Biochemist: The target is a c-type cytochrome, with this sequence: MRNHRVTTWLGLLVASQLFLTGCPSTPPSDGTNTPAAPATTAPAETPPAEGAKELPEAEVRAADMDKAKEDFAAAEGTAGAEEVAALTEIPAGSAETVAKGKELFKTNCTTCHGDDAAGDGPAGASLDPPPRNLTAPSEYKYGHLELAIYRTVKYGSEGTGMVGWDGRMSEDEMWAVVHYVRGIQKEG

The starting design is a 67-residue minibinder: QNPYVLKAEYLLEQGLPKEAFYTLNEFVHLLETSEDFRKEYGVEPNEETEEISSSLFKRIQKKLRQQ

The predicted pose of the binder on its target:
Amino acid sequence: MRNHRVTTWLGLLVASQLFLTGCPSTPPSDGTNTPAAPATTAPAETPPAEGAKELPEAEVRAADMDKAKEDFAAAEGTAGAEEVAALTEIPAGSAETVAKGKELFKTNCTTCHGDDAAGDGPAGASLDPPPRNLTAPSEYKYGHLELAIYRTVKYGSEGTGMVGWDGRMSEDEMWAVVHYVRGIQKEG
Amino acid sequence: QNPYVLKAEYLLEQGLPKEAFYTLNEFVHLLETSEDFRKEYGVEPNEETEEISSSLFKRIQKKLRQQ
Repeated sequence: MRNHRVTTWLGLLVASQLFLTGCPSTPPSDGTNTPAAPATTAPAETPPAEGAKELPEAEVRAADMDKAKEDFAAAEGTAGAEEVAALTEIPAGSAETVAKGKELFKTNCTTCHGDDAAGDGPAGASLDPPPRNLTAPSEYKYGHLELAIYRTVKYGSEGTGMVGWDGRMSEDEMWAVVHYVRGIQKEG
Repeated sequence: QNPYVLKAEYLLEQGLPKEAFYTLNEFVHLLETSEDFRKEYGVEPNEETEEISSSLFKRIQKKLRQQ
């Protein structure tokens, strides 16, 4: 009787088949051979689900460093505040950076802040406190100008569900988001 | 069942709540905006997926508050 095969292989082949399915999004890697990705235009991936709102258009606003620093005083003592307070310039905004920021916002931020940036995204109900209405300067607690927005994008907002994006977004990407968020504010 | 949700739960269990957040955030974004994603994974933006996502975001936020 030849029943040896059951005993022999039991410990060897346990980890079959748990191959990665649902491929995790590849991390953005340096040294990509991203061939100058022609905007492979055609995502015929369809328009968003019916009922999606359009993100606000943003003005291209020139930063005022003195005002941004004065505004940033409200963020004193928060994560990264000393680093951000030491900045000597704010990258210039342009139509291009605002458009890039809008795309990044749509991809990364609307889940919580909503398709109208009003803090009503589908994940927002689960968070305490709820996400901020980014279009309303009076609702910002730690300042609403470029330095304050940048700090919050980079380091998050302590005690909330707003994570920081440092290490996930590049500096240029974070500043693009900053310029978009500044440009959708209704006053100032 | 859904690979994004499973990955986010795994990352949370590994003490990586920030990475869990990013994964779940991407899931909700694709669920809301991509018909191809819905077809590929057999998911819809409905009460069930909303409850799963809300519960998991709450667990992630709790972990983030603990640092």

How does it sit on the target?

Structural biologist: The structures and binding effects here all come from computation, and none is an experimental finding. The binder uses its second and fourth helices. Its Phe21, Tyr22 and Leu64 gather around target Val163, its Asn25 and Val28 meet target Thr111, and its Gln61 and Arg65 hydrogen-bond to the backbone of target loops.

Biochemist: In helix 2, Tyr22 touches target Val163, Trp165 and Arg168 and bonds to the Gly164 backbone, while binder Asn25 bonds to target Asn108 and Thr111. Is the Y22A, N25S mutant better, worse or the same?

Structural biologist: Far worse, by prediction, with no reliable placement on the target. Losing an aromatic surface and shortening a hydrogen-bonding side chain could both contribute.

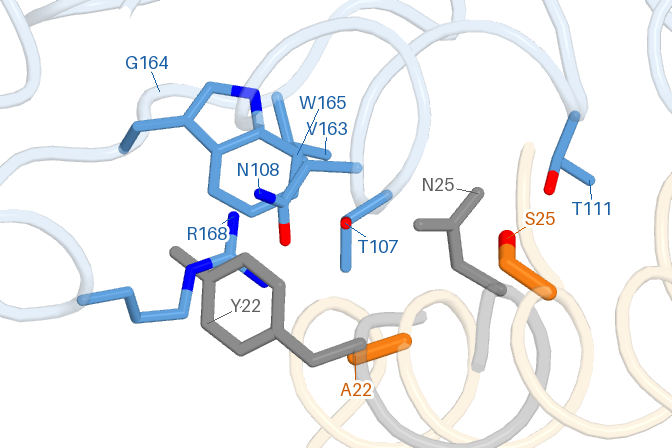
Y22A and N25S near target Asn108, Thr111, Val163 and Trp165, with old side chains gray, new ones orange and target residues blue. Each close-up shows one of several predicted models, with close polar atoms joined by dashes; the text follows the consensus of the predictions, so the two can differ.

Biochemist: His29 in helix 2 touches target Thr107 and bonds to the Lys106 backbone. Arg65 in helix 4 bonds to the backbone of target Asp128 and Gly159. What are H29Y and R65N likely to do?

Structural biologist: Likely enhance binding, so this becomes the baseline for comparison. The binder shifts, with Tyr29 lying against target Lys106 and Thr107, and Asn65 touching and bonding to target Gly159. The larger ring and shorter amide may fit more snugly, though I can't separate their effects.

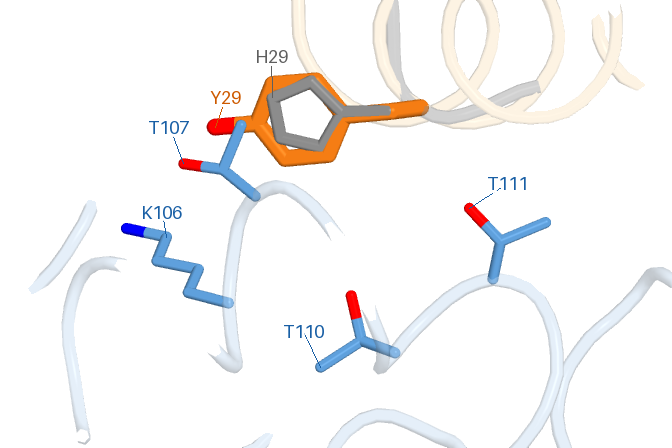
H29Y near target Lys106 and Thr107, with the old binder laid onto the new pose.

Biochemist: Val28 in helix 2 rests on target Thr111 and Pro122, and binder Asn65 holds target Gly159. What would you expect from V28N with N65D?

Structural biologist: Expect much weaker binding. No convincing bound arrangement emerges. Asparagine puts a polar group into a largely nonpolar contact, and aspartate's side chain cannot donate a hydrogen bond, so either could be responsible.

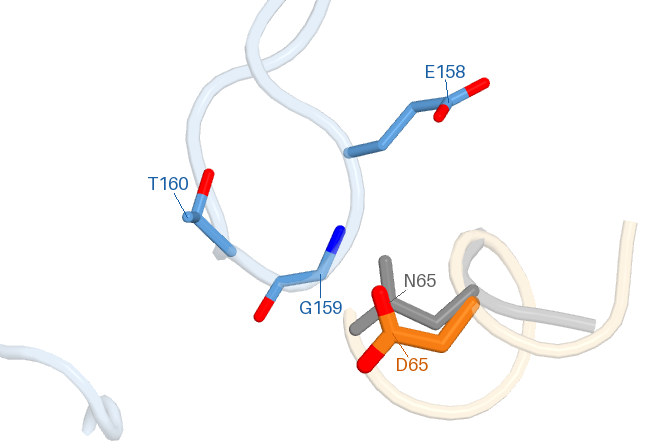
N65D near target Glu158, Gly159 and Thr160, with the mutant laid onto the earlier pose.

Biochemist: Glu35 in helix 3 has no lasting contact, while Phe57 in helix 4 touches target Thr111 and Ala123. With E35I and F57Q, is binding diminished or not?

Structural biologist: Greatly diminished in the prediction, and the binder's position becomes uncertain. I suspect the loss of the hydrophobic ring, but the other mutation isn't ruled out.

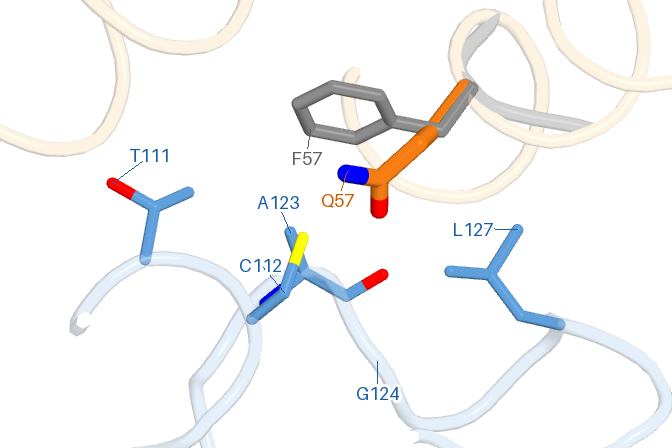
F57Q near target Thr111, Ala123 and Leu127, with the mutant laid onto the earlier pose.

Biochemist: Ser53 in helix 4 has no regular partner on the target. Can you tell me whether S53Y damages or benefits the interface?

Structural biologist: It likely benefits binding, and it joins the baseline. The pose adjusts and Tyr53 reaches target Ala123. The ring probably covers a small nonpolar surface beyond serine's reach.

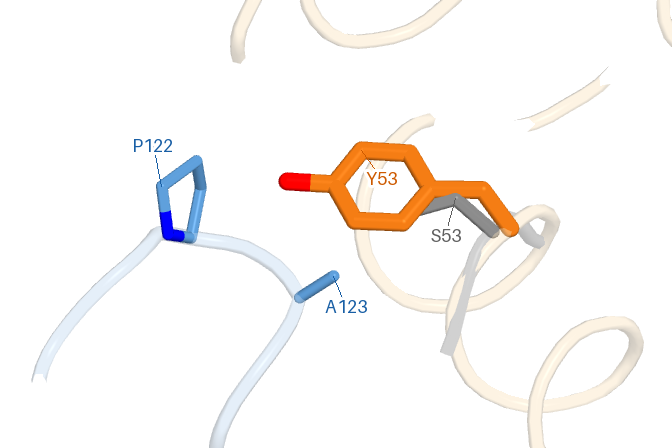
S53Y near target Pro122 and Ala123, with the old binder laid onto the new pose.

Biochemist: Glu26 in helix 2 makes no consistent contact. Good or bad for binding: E26K?

Structural biologist: Neither, as modelled, so Glu26 stays. The pose moves, but lysine finds no partner either, which may be why the charge reversal matters so little here.

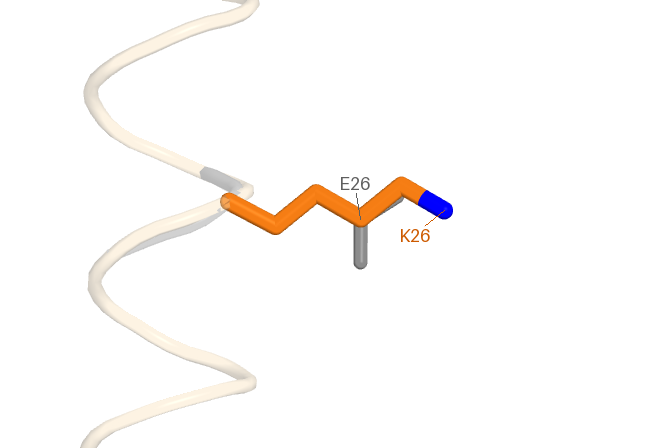
E26K, with the old binder laid onto the new pose and no target residue close enough to draw.

Biochemist: Phe21 in helix 2 leans on target Val163, and binder Asn65 still bonds to target Gly159. Is F21Y with N65D better, worse or the same as the baseline?

Structural biologist: Predicted to be far worse. Tyr21 keeps target Val163 and adds a bond to the Gly161 backbone. But in the shifted pose, binder Asp65 only grazes target Gly159 and Thr160, and binder Leu64 leaves target Val163. Both mutants containing N65D fare badly, which casts suspicion on it without isolating it.

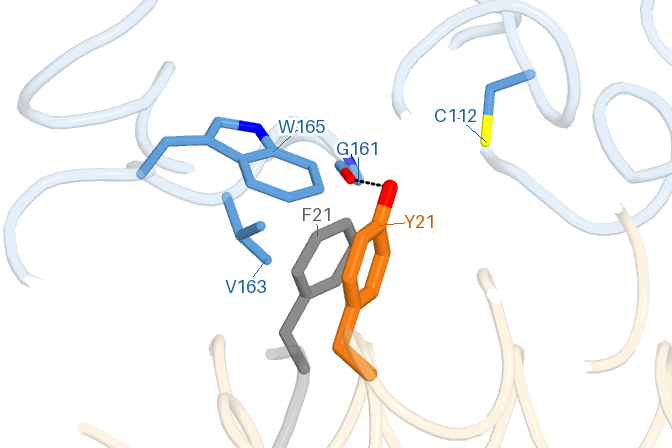
F21Y near target Gly161, Val163 and Trp165.

Biochemist: Leu6 in helix 1 has no stable contact. What is L6I likely to do alongside F21L, which replaces that ring on target Val163?

Structural biologist: Likely diminish binding sharply, with no dependable pose to inspect. Leucine is still hydrophobic, so the ring's size or shape may matter, although L6I could also disturb the binder's own packing.

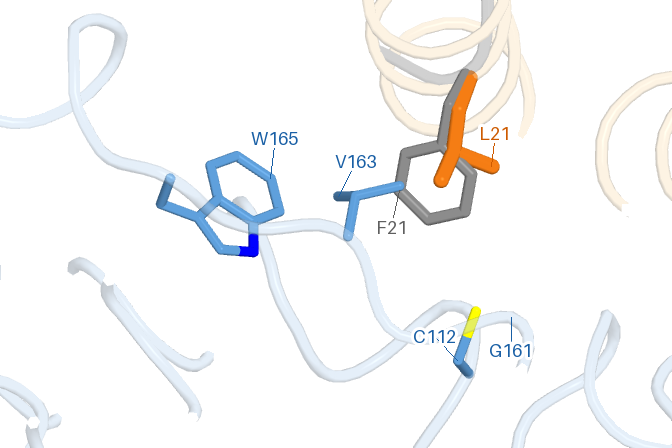
F21L near target Val163 and Trp165, with the mutant laid onto the earlier pose.

Biochemist: Binder Tyr29 covers target Lys106 and Thr107, and binder Tyr53 covers target Ala123. What would you expect from Y29N with Y53T?

Structural biologist: Expect weaker binding. The binder resettles, and Asn29 touches target Thr107 and bonds to the backbone there and at Lys106, while binder Thr53 loses contact. The new hydrogen bonds apparently don't make up for the two rings.

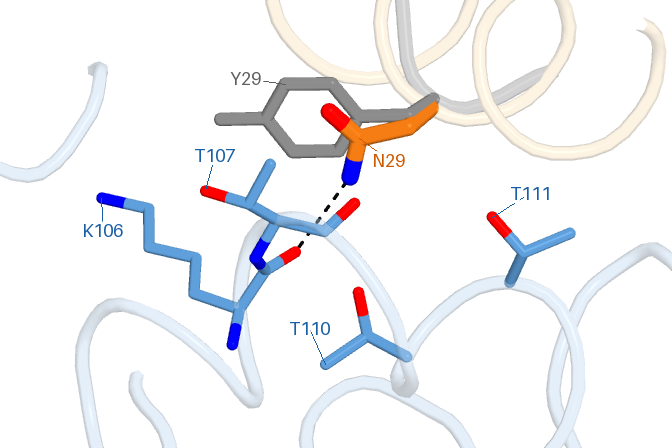
Y29N near target Lys106 and Thr107.

Biochemist: Tyr10 and Gln14 in helix 1 have no persistent contacts. Is binding diminished or not in the Y10M, Q14A mutant?

Structural biologist: Predicted binding is about the same, and the baseline stands. Despite a change in pose, neither replacement engages the target steadily, suggesting these positions lie outside the working interface.

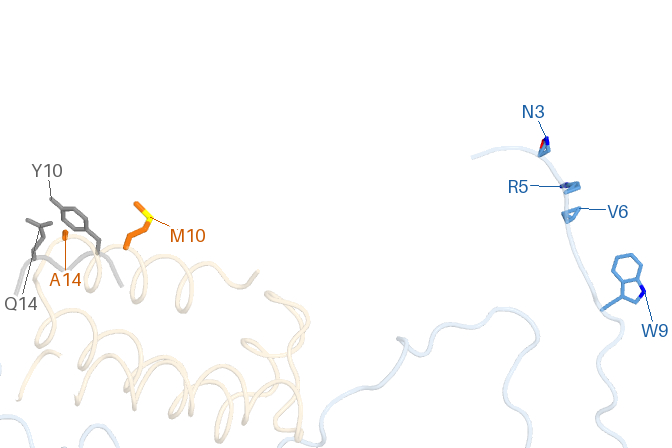
Y10M and Q14A with target Asn3, Arg5, Val6 and Trp9.

Biochemist: Ser54 in helix 4 just brushes target Ser126. Would S54A damage the interface or help it?

Structural biologist: Binding likely holds without improving, so serine stays. The pose shifts and alanine brushes the same residue, so the hydroxyl seems to add little in this design.

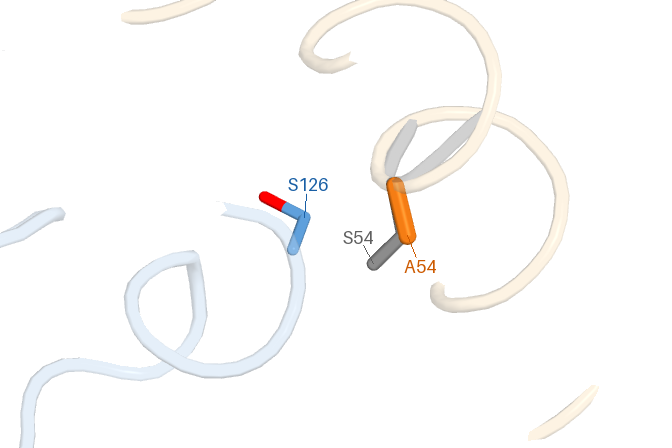
S54A near target Ser126, with the old binder laid onto the new pose.

Biochemist: Binder Gln14 has no firm contact, whereas Tyr22 spans target Val163, Gly164, Trp165 and Arg168. Good or bad: Q14S with Y22D?

Structural biologist: Very bad, the prediction says. Ser14 remains unengaged. Asp22 forms a salt bridge with target Arg168 but gives up tyrosine's other partners. As the binder moves, its Phe21 gains target Trp165 and its Asn25 loses a backbone bond to target Thr111. A charge pair is probably a poor substitute for the ring's broad coverage.

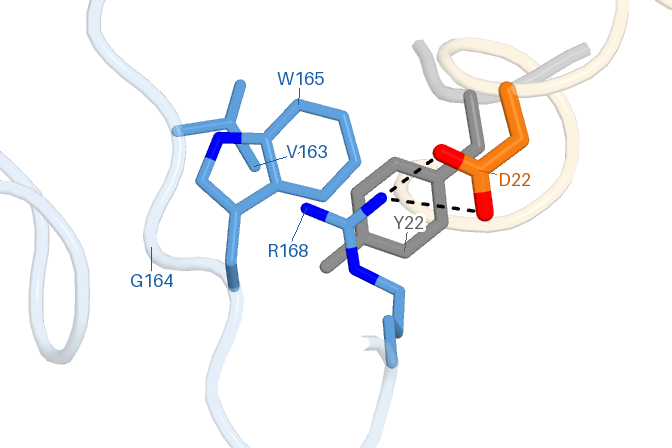
Y22D near target Val163, Gly164, Trp165 and Arg168.

Biochemist: Asn46 sits in a binder loop without a regular target contact. Is N46D better, worse or the same?

Structural biologist: About the same by computation, so it isn't kept. The pose changes, but aspartate also stays unengaged, presumably leaving its charge to the solvent.

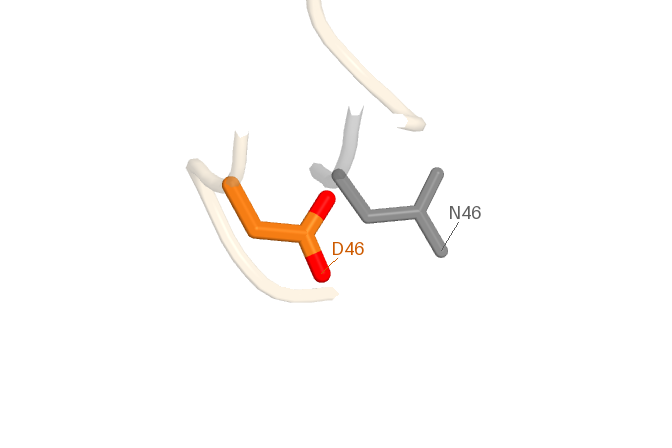
N46D, with no target residue close enough to draw.

Biochemist: In helix 2, Leu24 has no sustained contact and Glu32 rests on target Pro122. What are L24A and E32Y likely to do?

Structural biologist: Likely enhance binding, and both enter the baseline. Ala24 stays out of contact, and Tyr32 lies on target Pro122. Aromatic rings often pair well with proline, which may explain the gain. However, the pose also shifts: binder Glu26 gains a salt bridge to target Arg168, and binder Tyr29 slips off target Lys106. Neither mutation can take sole credit.

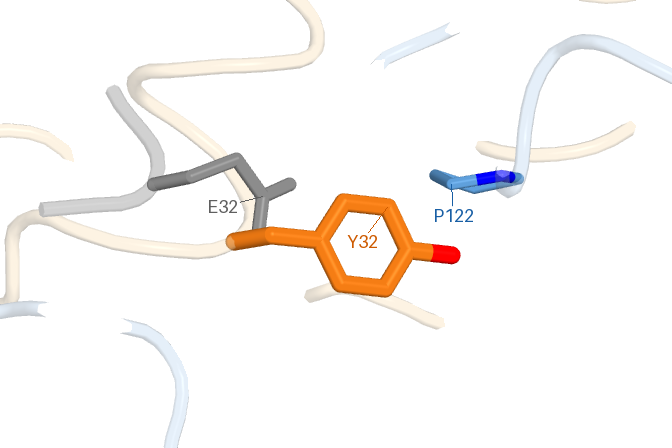
E32Y near target Pro122.

Biochemist: Leu16, in a binder loop, has no settled contact. What would you expect from L16Y?

Structural biologist: Expect roughly unchanged binding, so the baseline remains. Tyr16 finds no partner, and the shifted binder loses its Glu26 salt bridge to target Arg168. That suggests the bridge is dispensable, and that an extra ring needs a surface to lie on.

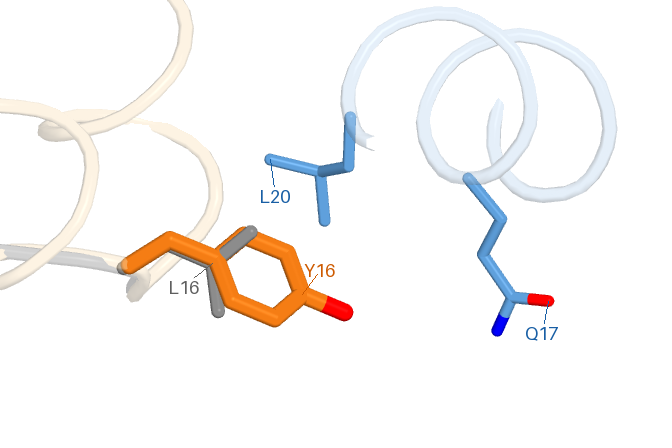
L16Y with target Gln17 and Leu20, with the old binder laid onto the new pose.

Biochemist: Glu40 in helix 3 lacks a steady partner, and binder Phe57 now touches target Ala123. With E40W and F57I, is binding diminished or not?

Structural biologist: Diminished, as modelled. In the altered pose, Trp40 reaches target Ala37 and Pro38, while Ile57 touches target Ala123 and Leu127. Those added contacts don't explain the decline.

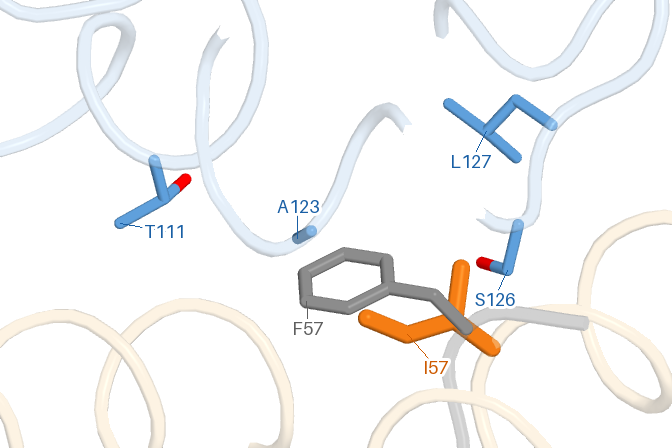
F57I near target Thr111, Ala123 and Leu127.

Biochemist: Leu30 in helix 2 makes no lasting contact. Can you tell me whether L30Y damages or benefits the interface?

Structural biologist: It likely benefits binding, and it is kept. Tyr30 settles on target Pro43. With the shift in pose, binder Phe37 meets that proline too, and the backbone of binder Glu35 bonds to target Thr46. The ring seems to draw another target loop into the interface.

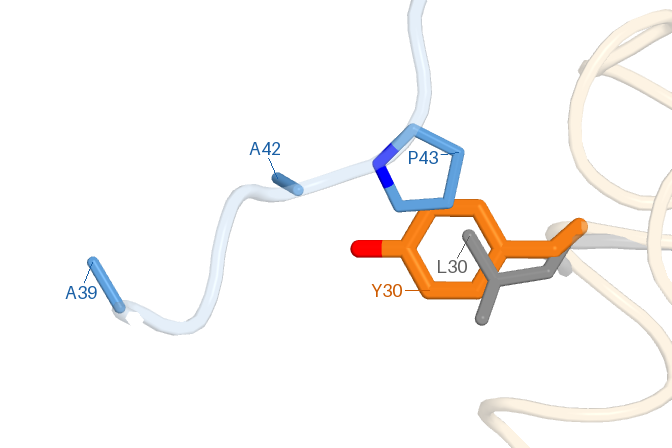
L30Y near target Ala39, Ala42 and Pro43.

Biochemist: Which design comes out best overall?

Structural biologist: The one carrying L24A, H29Y, L30Y, E32Y, S53Y and R65N. It has a confidently modelled interface and is predicted to bind far better than the start. Its sequence is: QNPYVLKAEYLLEQGLPKEAFYTANEFVYYLYTSEDFRKEYGVEPNEETEEIYSSLFKRIQKKLNQQ

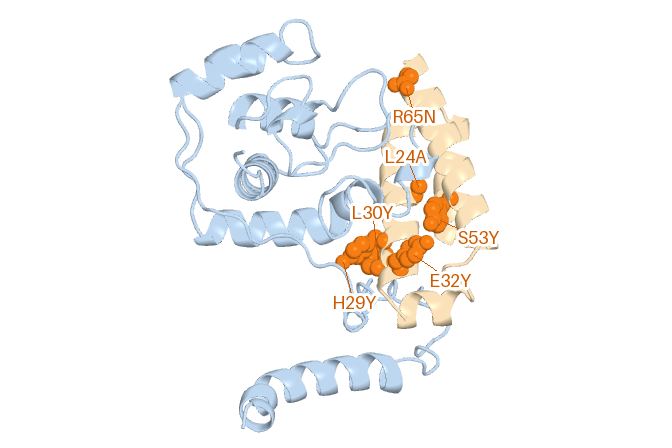
The whole final complex, with the target pale blue, the binder pale orange and side chains that differ from the start as orange spheres.

Biochemist: So what does this target want from a binder?

Structural biologist: The predictions favor an aromatic and hydrophobic center: Phe21 and Tyr22 around target Val163, Val28 against target Thr111 and Pro122, and Phe57 on target Ala123. Neutral amides at binder positions 25, 61 and 65 supply hydrogen bonds to the target backbone, though Gln61's role rests on its contacts alone.

Around that center, they favor tyrosines with something to rest on: binder position 29 by target Lys106 and Thr107, 30 on Pro43, 32 on Pro122, and 53 on Pro122 and Ala123. The evidence is cleanest at 30 and 53, where single mutations isolate the gain.

They disfavor designs that remove the rings at binder positions 21, 22 or 57, make 28 polar, or put aspartate at 22 or 65, although each warning comes from paired mutations. Changes at binder positions 10, 14, 16 and 46 appear to offer little. Avoid giving up broad aromatic packing just to gain a hydrogen bond or salt bridge.